Biochemist: A proline sits in a loop between strands at this site on the target, a PilZ domain protein from Pseudooctadecabacter. The binder is an antibody Fv, numbered sequentially along each chain.

The target sequence is MSGRAPRFPANFDVVLRKGPEMYPSTICNISVGGACLIGVDDFSKGETMTVDYAFGQTRATVTWKTGKMAGVKFDDKLSDSGLQFIRASQSYAS

The starting binder is VH: QVQLQQSGAELVRPGTSVKISCKASGYNFELKNTGWVKQRPGHGLEWIGDILPAIDRTNYNEKFKGKATLTADTSSSTAYMQLSSLTSEDSAVYFCATVLNGKYYWGQGTTLTVSS VL: DIQMTQSSSSFSVSLGDRTTITCKASEDISKNLAWFQQKPGNAPRLLISGASILQTGVPSRFSGSGSGKDYTLSITSLQTEDVATYYCQQFYNTPFTFGGGTKLEIK

Predicted complex (target, then binder):
Amino acid sequence: MSGRAPRFPANFDVVLRKGPEMYPSTICNISVGGACLIGVDDFSKGETMTVDYAFGQTRATVTWKTGKMAGVKFDDKLSDSGLQFIRASQSYAS
Amino acid sequence: QVQLQQSGAELVRPGTSVKISCKASGYNFELKNTGWVKQRPGHGLEWIGDILPAIDRTNYNEKFKGKATLTADTSSSTAYMQLSSLTSEDSAVYFCATVLNGKYYWGQGTTLTVSS
Amino acid sequence: DIQMTQSSSSFSVSLGDRTTITCKASEDISKNLAWFQQKPGNAPRLLISGASILQTGVPSRFSGSGSGKDYTLSITSLQTEDVATYYCQQFYNTPFTFGGGTKLEIK
């Protein structure tokens, strides 16, 4: 049966790109395969974006959206070290 | 009405620096990123980078790191690009641009001529 | 960096004819492509976003298509005001690279 990679709590500020437009956002949970994002009013289900997480960027697709939150699936899985960095990091400005 | 107004043409000597301005009006400048593009005759268009003032985020094409410095002044709604250590290869038209809900708005361009 | 190639640097085309301009990316850009028109002395003008989404105020004789690495801009029934240089630009990953441009002329 299909299993999903574990999801972990996070508080990590990122920039989302829709084409050339930048949108500040925050990761509220994370796995190697996806994330939950806050501040995604400008994105709809099925839209693609670039998630820029400071040490890299990846393409993602909105899989669900509820209120001010959205789930995204990454095109390429994060490395384990990238996942641990996001998990350990906190944005005190957010 | 959305408008980007760039500073005038510059004629400068090699080895100097220049700062090009891009004044925005008609939208919330602080919350929207401003991009910069170089156009040399016969060399097409090159994306230099962009800046989002609200979070002081800059992104550079690696080719222009050390050459271009992007800044913004939210009180005057003005983006700036400084070009340093100028050579003849920096002679070009430079554009600023922004995208608002999928629509592109361009400055009129600033011609830079680097001449000895 | 993602390389964007427009294989033709210029075309001469008769009024009223159909023409196509091609743009090839060095990797799959998943329709993250825009087409711009630029006339001498002016800034570029957006025609097509998302590979195929026609922008408001752009004549319906313009259309875009493609996926993966291969994209086209089509102009049916060419008009005199369509004389310009046409650029593609990818927005898949930074740096957001442009094609070399295709200059369209009337024969």

Structural biologist: That proline is P20, with R17, E21, M22 and P24 on the neighboring strands. Every structure and effect we discuss comes from comparing computed models, and none is measured.

Biochemist: Would heavy-chain Y to D at position 104, with light-chain Y to N at position 92 and T to F at position 94, help or hurt the interaction?

Structural biologist: Hurt badly, the prediction says, leaving no reliable pose. In the parent sequence, heavy-chain Y104 rests on target P20, while light-chain Y92 and T94 touch target R59 and Q57. Aspartate seems a poor partner for a proline ring, but the three effects can't be separated.

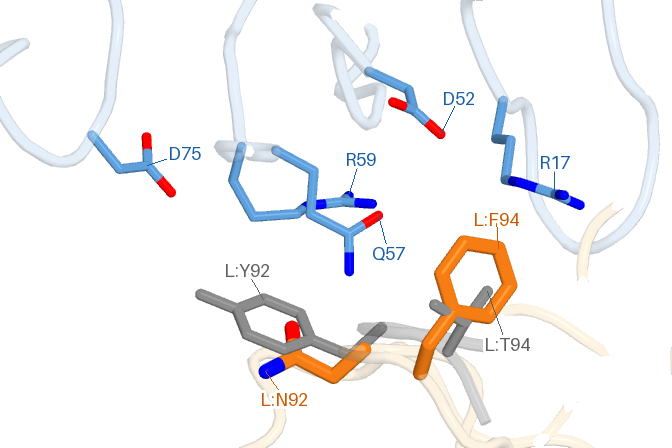
Light-chain Y92N and T94F overlaid on the parent's pose near target R17, Q57 and R59, with old side chains gray, new ones orange and target residues blue. Each close-up shows one of several predicted models, with close polar atoms joined by dashes; a bond that most other predictions lack is treated as absent in the text.

Biochemist: Suppose we introduce heavy-chain L to N at position 52, in CDR-H2. What happens to binding?

Structural biologist: Predicted binding drops sharply. Leucine lies against target M22 and P24, and with asparagine no dependable complex emerges. An amide probably suits that nonpolar surface poorly.

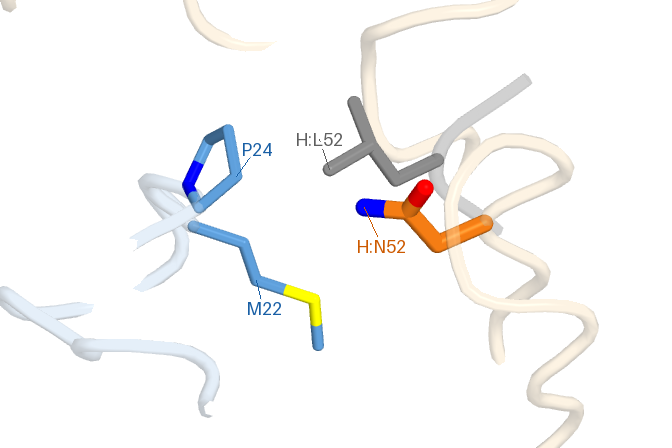
Heavy-chain L52N beside target M22 and P24.

Biochemist: Would heavy-chain L to Q at position 52 compromise the binder's hold?

Structural biologist: Yes, severely, in the model, and the pose is again uncertain. A longer amide is no substitute for leucine against target M22 and P24, which suggests that polarity is the trouble.

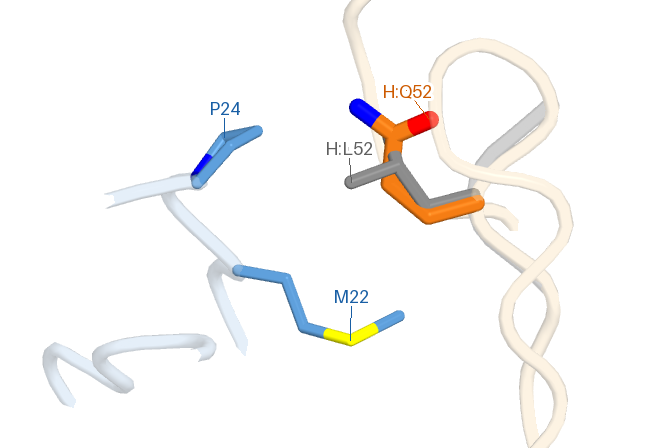
Heavy-chain L52Q overlaid on the parent's pose near target M22 and P24.

Biochemist: Would heavy-chain D to Q at position 50 and G to N at position 102 leave it binding any differently?

Structural biologist: Yes, far more weakly by prediction, with no settled pose. Glutamine cannot keep the salt bridge from D50, in CDR-H2, to target R17. G102, in CDR-H3, hydrogen-bonds to target E21 through its backbone, and a side chain might distort that loop. Either could be responsible.

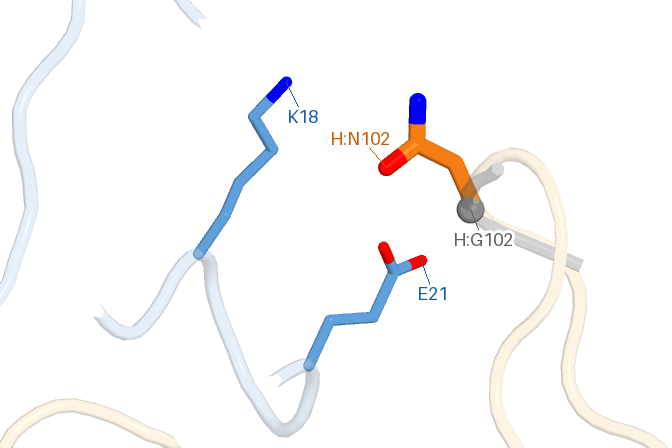
Heavy-chain G102N overlaid on the parent's pose near target K18 and E21.

Biochemist: Is heavy-chain D to W at position 50 and Y to D at position 104, plus light-chain F to S at position 96, an improvement?

Structural biologist: No, a large predicted regression, without a credible pose. Target R17 is denied both its acidic partner and the ring of light-chain F96, in CDR-L3, while target P20 loses its tyrosine. The damage may be shared.

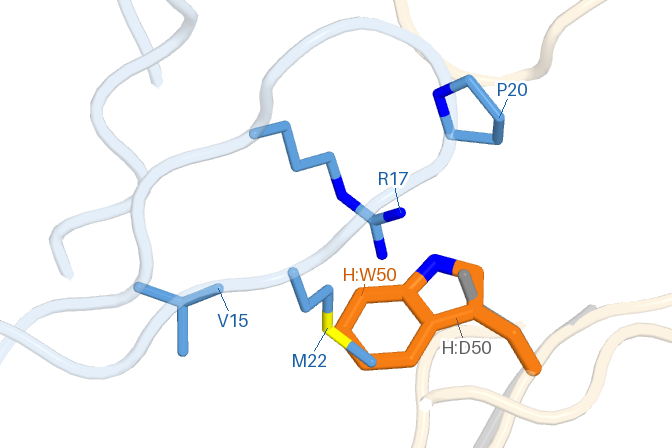
Heavy-chain D50W overlaid on the parent's pose near target V15, R17, P20 and M22.

Biochemist: Would heavy-chain N to K at position 33, with light-chain T to V at position 94 and F to I at position 96, help or hurt?

Structural biologist: Hurt greatly; the model cannot place this binder reliably. Heavy-chain N33, in CDR-H1, hydrogen-bonds to the target backbone at P20 and M22, a fit that long lysine may not reproduce. The light chain also gives up its hydroxyl for target Q57 and its ring against R17, so the cause is unclear.

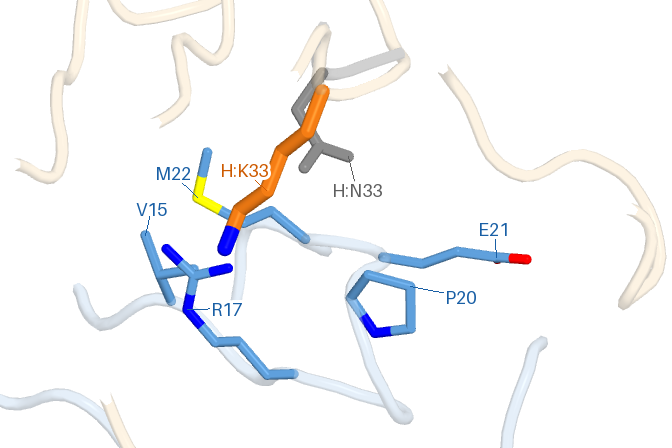
Heavy-chain N33K overlaid on the parent's pose near target R17, P20, E21 and M22.

Biochemist: What happens with heavy-chain N to R at position 33 and V to L at position 99?

Structural biologist: Computed binding falls steeply, and no convincing pose remains. V99, in CDR-H3, nestles against target P20 and E21, close to N33's hydrogen bonds. Enlarging both residues may crowd that loop.

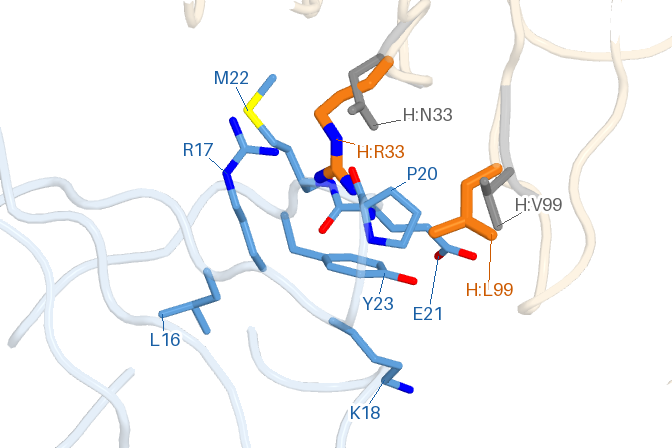
Heavy-chain N33R and V99L overlaid on the parent's pose near target P20, E21 and M22.

Biochemist: Would heavy-chain D to V at position 50, with light-chain F to S at position 91 and N to I at position 93, compromise the hold?

Structural biologist: Yes, it is expected to weaken drastically, with no trustworthy pose. Light-chain F91 covers target G19 and P20, whereas N93 only grazes T50 and Q57. The missing charge opposite target R17 is a recurring suspect, though never isolated.

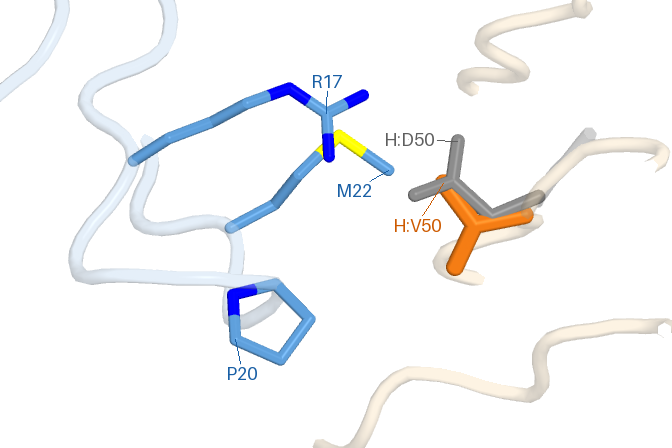
Heavy-chain D50V overlaid on the parent's pose near target R17, P20 and M22.

Biochemist: Would heavy-chain I to L at position 55 and light-chain T to L at position 94 change binding?

Structural biologist: Yes, it is predicted to strengthen, and this becomes the parent sequence. In CDR-H2, L55 keeps isoleucine's contact with target P24 and also reaches D13, perhaps because it branches farther out. Light-chain L94 drops the hydrogen bond to target Q57 and just brushes R17. Heavy-chain L52 adds target V15, and light-chain Y92's backbone bond moves from target T50 to R59. Neither replacement can claim the gain alone.

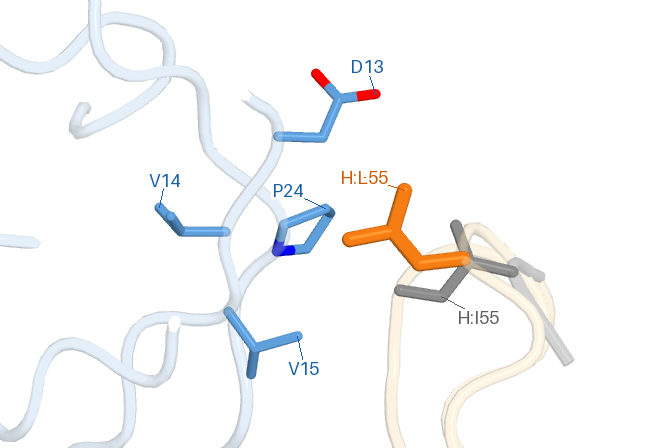
Heavy-chain I55L beside target D13, V15 and P24.

Biochemist: Does heavy-chain N to S at position 33 improve on that?

Structural biologist: No, it is a modelled regression. Serine still touches target M22 and bonds to the P20 backbone, but misses the M22 backbone, presumably being too short to bridge both. Target R17 also loses heavy-chain D50 and light-chain F96, although light-chain L94 settles against it.

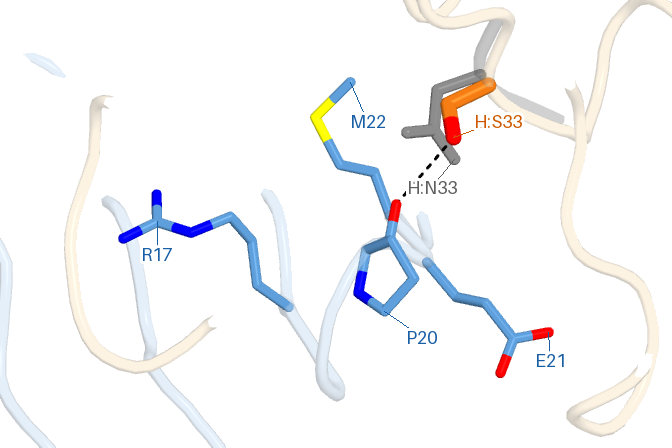
Heavy-chain N33S beside target R17, P20, E21 and M22.

Biochemist: Would heavy-chain D to N at position 50 and Y to L at position 104, with light-chain Y to F at position 92, help or hurt?

Structural biologist: Hurt considerably, by prediction, and the pose becomes doubtful. Asparagine has aspartate's shape without its charge for target R17. The ring on target P20 goes too, as does the hydroxyl of the tyrosine beside R59, so charge is only one possible explanation.

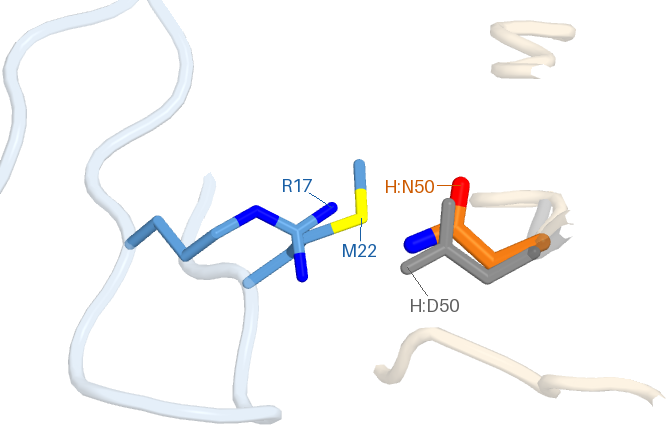
Heavy-chain D50N overlaid on the parent's pose near target R17 and M22.

Biochemist: Suppose the heavy chain takes L to R at position 31, R to K at position 57 and L to V at position 100. What happens?

Structural biologist: Predicted binding increases, and all three enter the parent sequence. R31, in CDR-H1, lies against target P24, which leucine only skimmed. K57, in CDR-H2, keeps the V15 contact and D52 salt bridge, loses A54 and hydrogen-bonds to the target's Y92. V100 has no lasting contact, and heavy-chain N101 and G102 lose their backbone bonds to target E21. The new contacts may outweigh the losses, but individual credit is unknown.

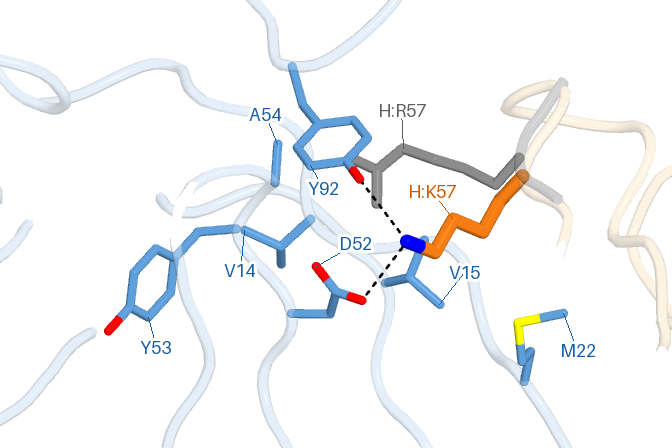
Heavy-chain R57K beside target V15, D52, A54 and Y92.

Biochemist: Would heavy-chain N to M at position 33 and V to M at position 99 compromise the hold?

Structural biologist: Yes, heavily, in the prediction, with no clear pose. Methionine cannot make asparagine's hydrogen bonds to the target backbone at P20 and M22, and may be too long for valine's place against P20 and E21.

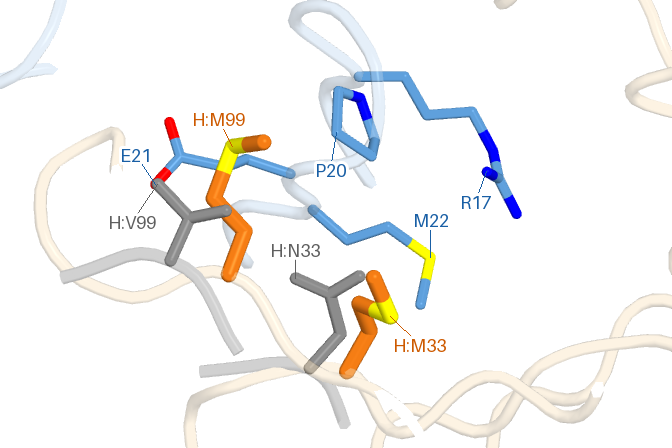
Heavy-chain N33M and V99M beside target R17, P20, E21 and M22.

Biochemist: Would heavy-chain Y to L at position 104, alone, alter binding?

Structural biologist: Yes, modelled binding is weaker. Leucine fails to maintain tyrosine's contact with target P20, and heavy-chain V99 loses that proline too. Aromatic faces pair well with proline rings, so greasiness alone seems insufficient in this part of CDR-H3.

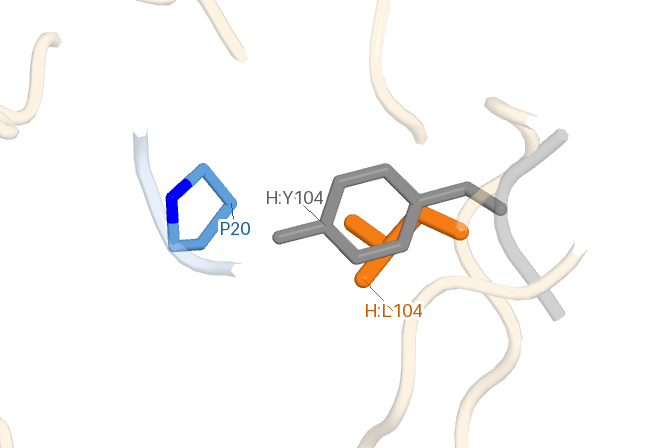
Heavy-chain Y104L beside target P20.

Biochemist: Is light-chain F to D at position 91, in CDR-L3, an improvement?

Structural biologist: Yes, a predicted improvement, carried into the parent sequence. Aspartate touches target G19 and P20 just as phenylalanine does, while light-chain L94 gains target R17 and F96 gains P20. Perhaps the smaller residue lets its neighbors close in; the contacts show no role for its charge.

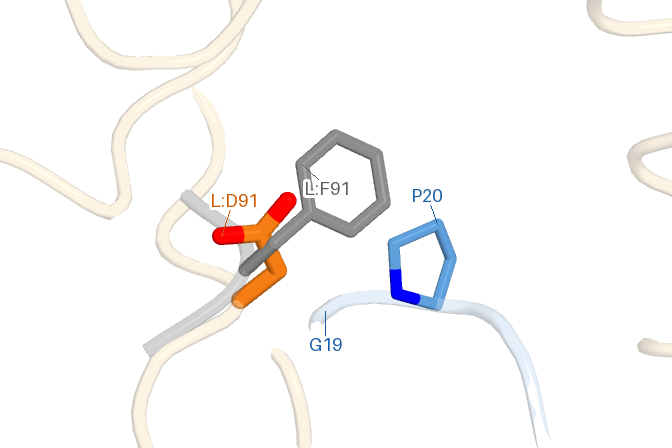
Light-chain F91D beside target G19 and P20.

Biochemist: Would heavy-chain I to F at position 51 and light-chain F to N at position 96 help or hurt?

Structural biologist: Hurt a great deal, the model says. Light-chain F96 spans target R17, G19 and P20, whereas heavy-chain I51 scarcely meets M22, and neither new residue holds a contact. Heavy-chain L52 also loses target V15, and light-chain N93 its hydrogen bond to R59. The lost ring is the likelier cause, though F51 could disturb CDR-H2.

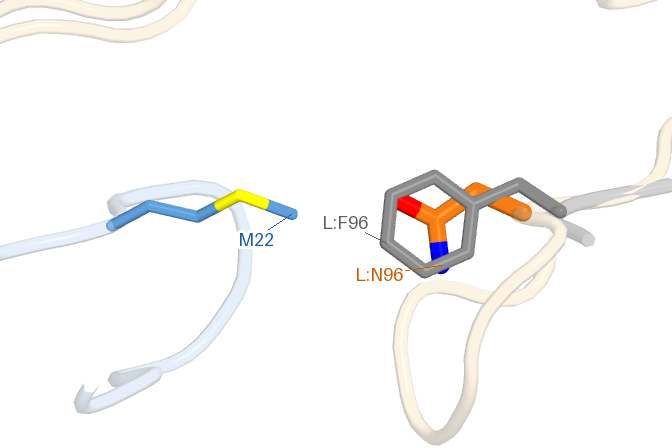
Light-chain F96N near target M22, with the parent binder overlaid on the new pose.

Biochemist: What happens with heavy-chain L to Y at position 52?

Structural biologist: Computed binding decreases. Tyrosine keeps target M22 and P24 but misses V15, while heavy-chain N33 loses target E21 and light-chain N93 loses R59. The ring is tolerated better than the earlier amides, yet leucine's compact, nonpolar shape appears to fit best.

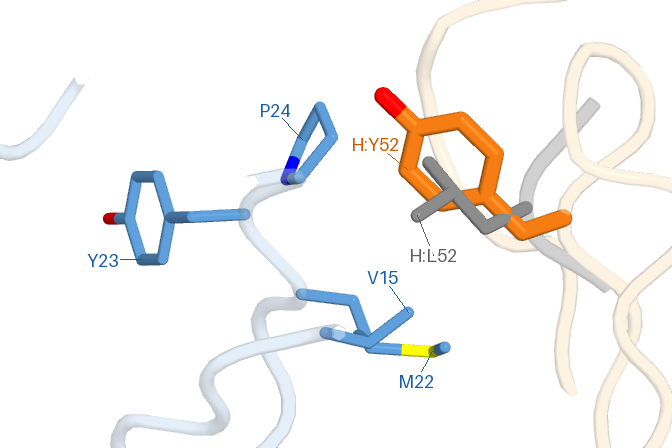
Heavy-chain L52Y beside target V15, M22 and P24.

Biochemist: Would light-chain Y to N at position 92, alone, compromise the hold?

Structural biologist: Unlikely; the predicted hold stays about the same, and the parent sequence keeps tyrosine. Its packing and backbone hydrogen bond with target R59 shrink to a faint touch, so that contact seems dispensable. This hints that the first step suffers from its other replacements, though the parent differs.

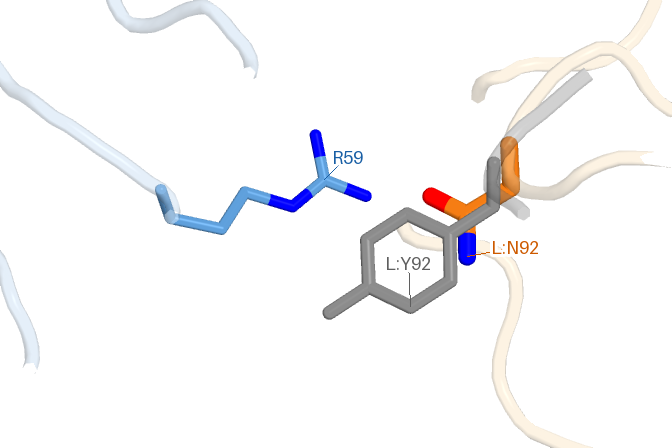
Light-chain Y92N beside target R59.

Biochemist: Which design comes out best overall?

Structural biologist: The one with heavy-chain R31, L55, K57 and V100 and light-chain D91 and L94. It has a confidently modelled interface and is predicted to bind far better than the start.

Its sequence is VH: QVQLQQSGAELVRPGTSVKISCKASGYNFERKNTGWVKQRPGHGLEWIGDILPALDKTNYNEKFKGKATLTADTSSSTAYMQLSSLTSEDSAVYFCATVVNGKYYWGQGTTLTVSS VL: DIQMTQSSSSFSVSLGDRTTITCKASEDISKNLAWFQQKPGNAPRLLISGASILQTGVPSRFSGSGSGKDYTLSITSLQTEDVATYYCQQDYNLPFTFGGGTKLEIK

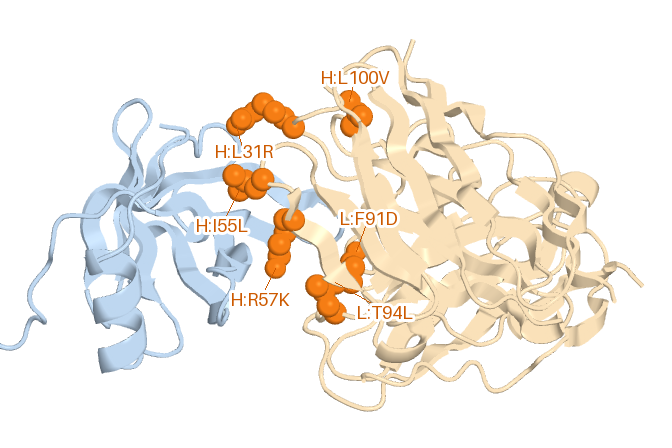
The whole final complex, with the target pale blue, the binder pale orange and side chains that differ from the start as orange spheres.

Biochemist: So what does this target want from a binder?

Structural biologist: The predictions favor a close fit around target P20: an aromatic at heavy-chain 104, asparagine at heavy-chain 33 to bond with the backbone, and aspartate over phenylalanine at light-chain 91. The target's V15, M22 and P24 patch favors leucine at heavy-chain 52.

From combined replacements, and so less certainly, they favor an acid at heavy-chain 50 and phenylalanine at light-chain 96 for target R17, compact valine at heavy-chain 99, and a base at heavy-chain 57 for target D52. Heavy-chain R31 and L55 fit around target P24, and light-chain L94 against R17, while light-chain 92 looks forgiving.

They argue against amides or tyrosine at heavy-chain 52, shorter or longer residues at heavy-chain 33, removing the charge at heavy-chain 50, and giving up the rings at heavy-chain 104 or light-chain 96.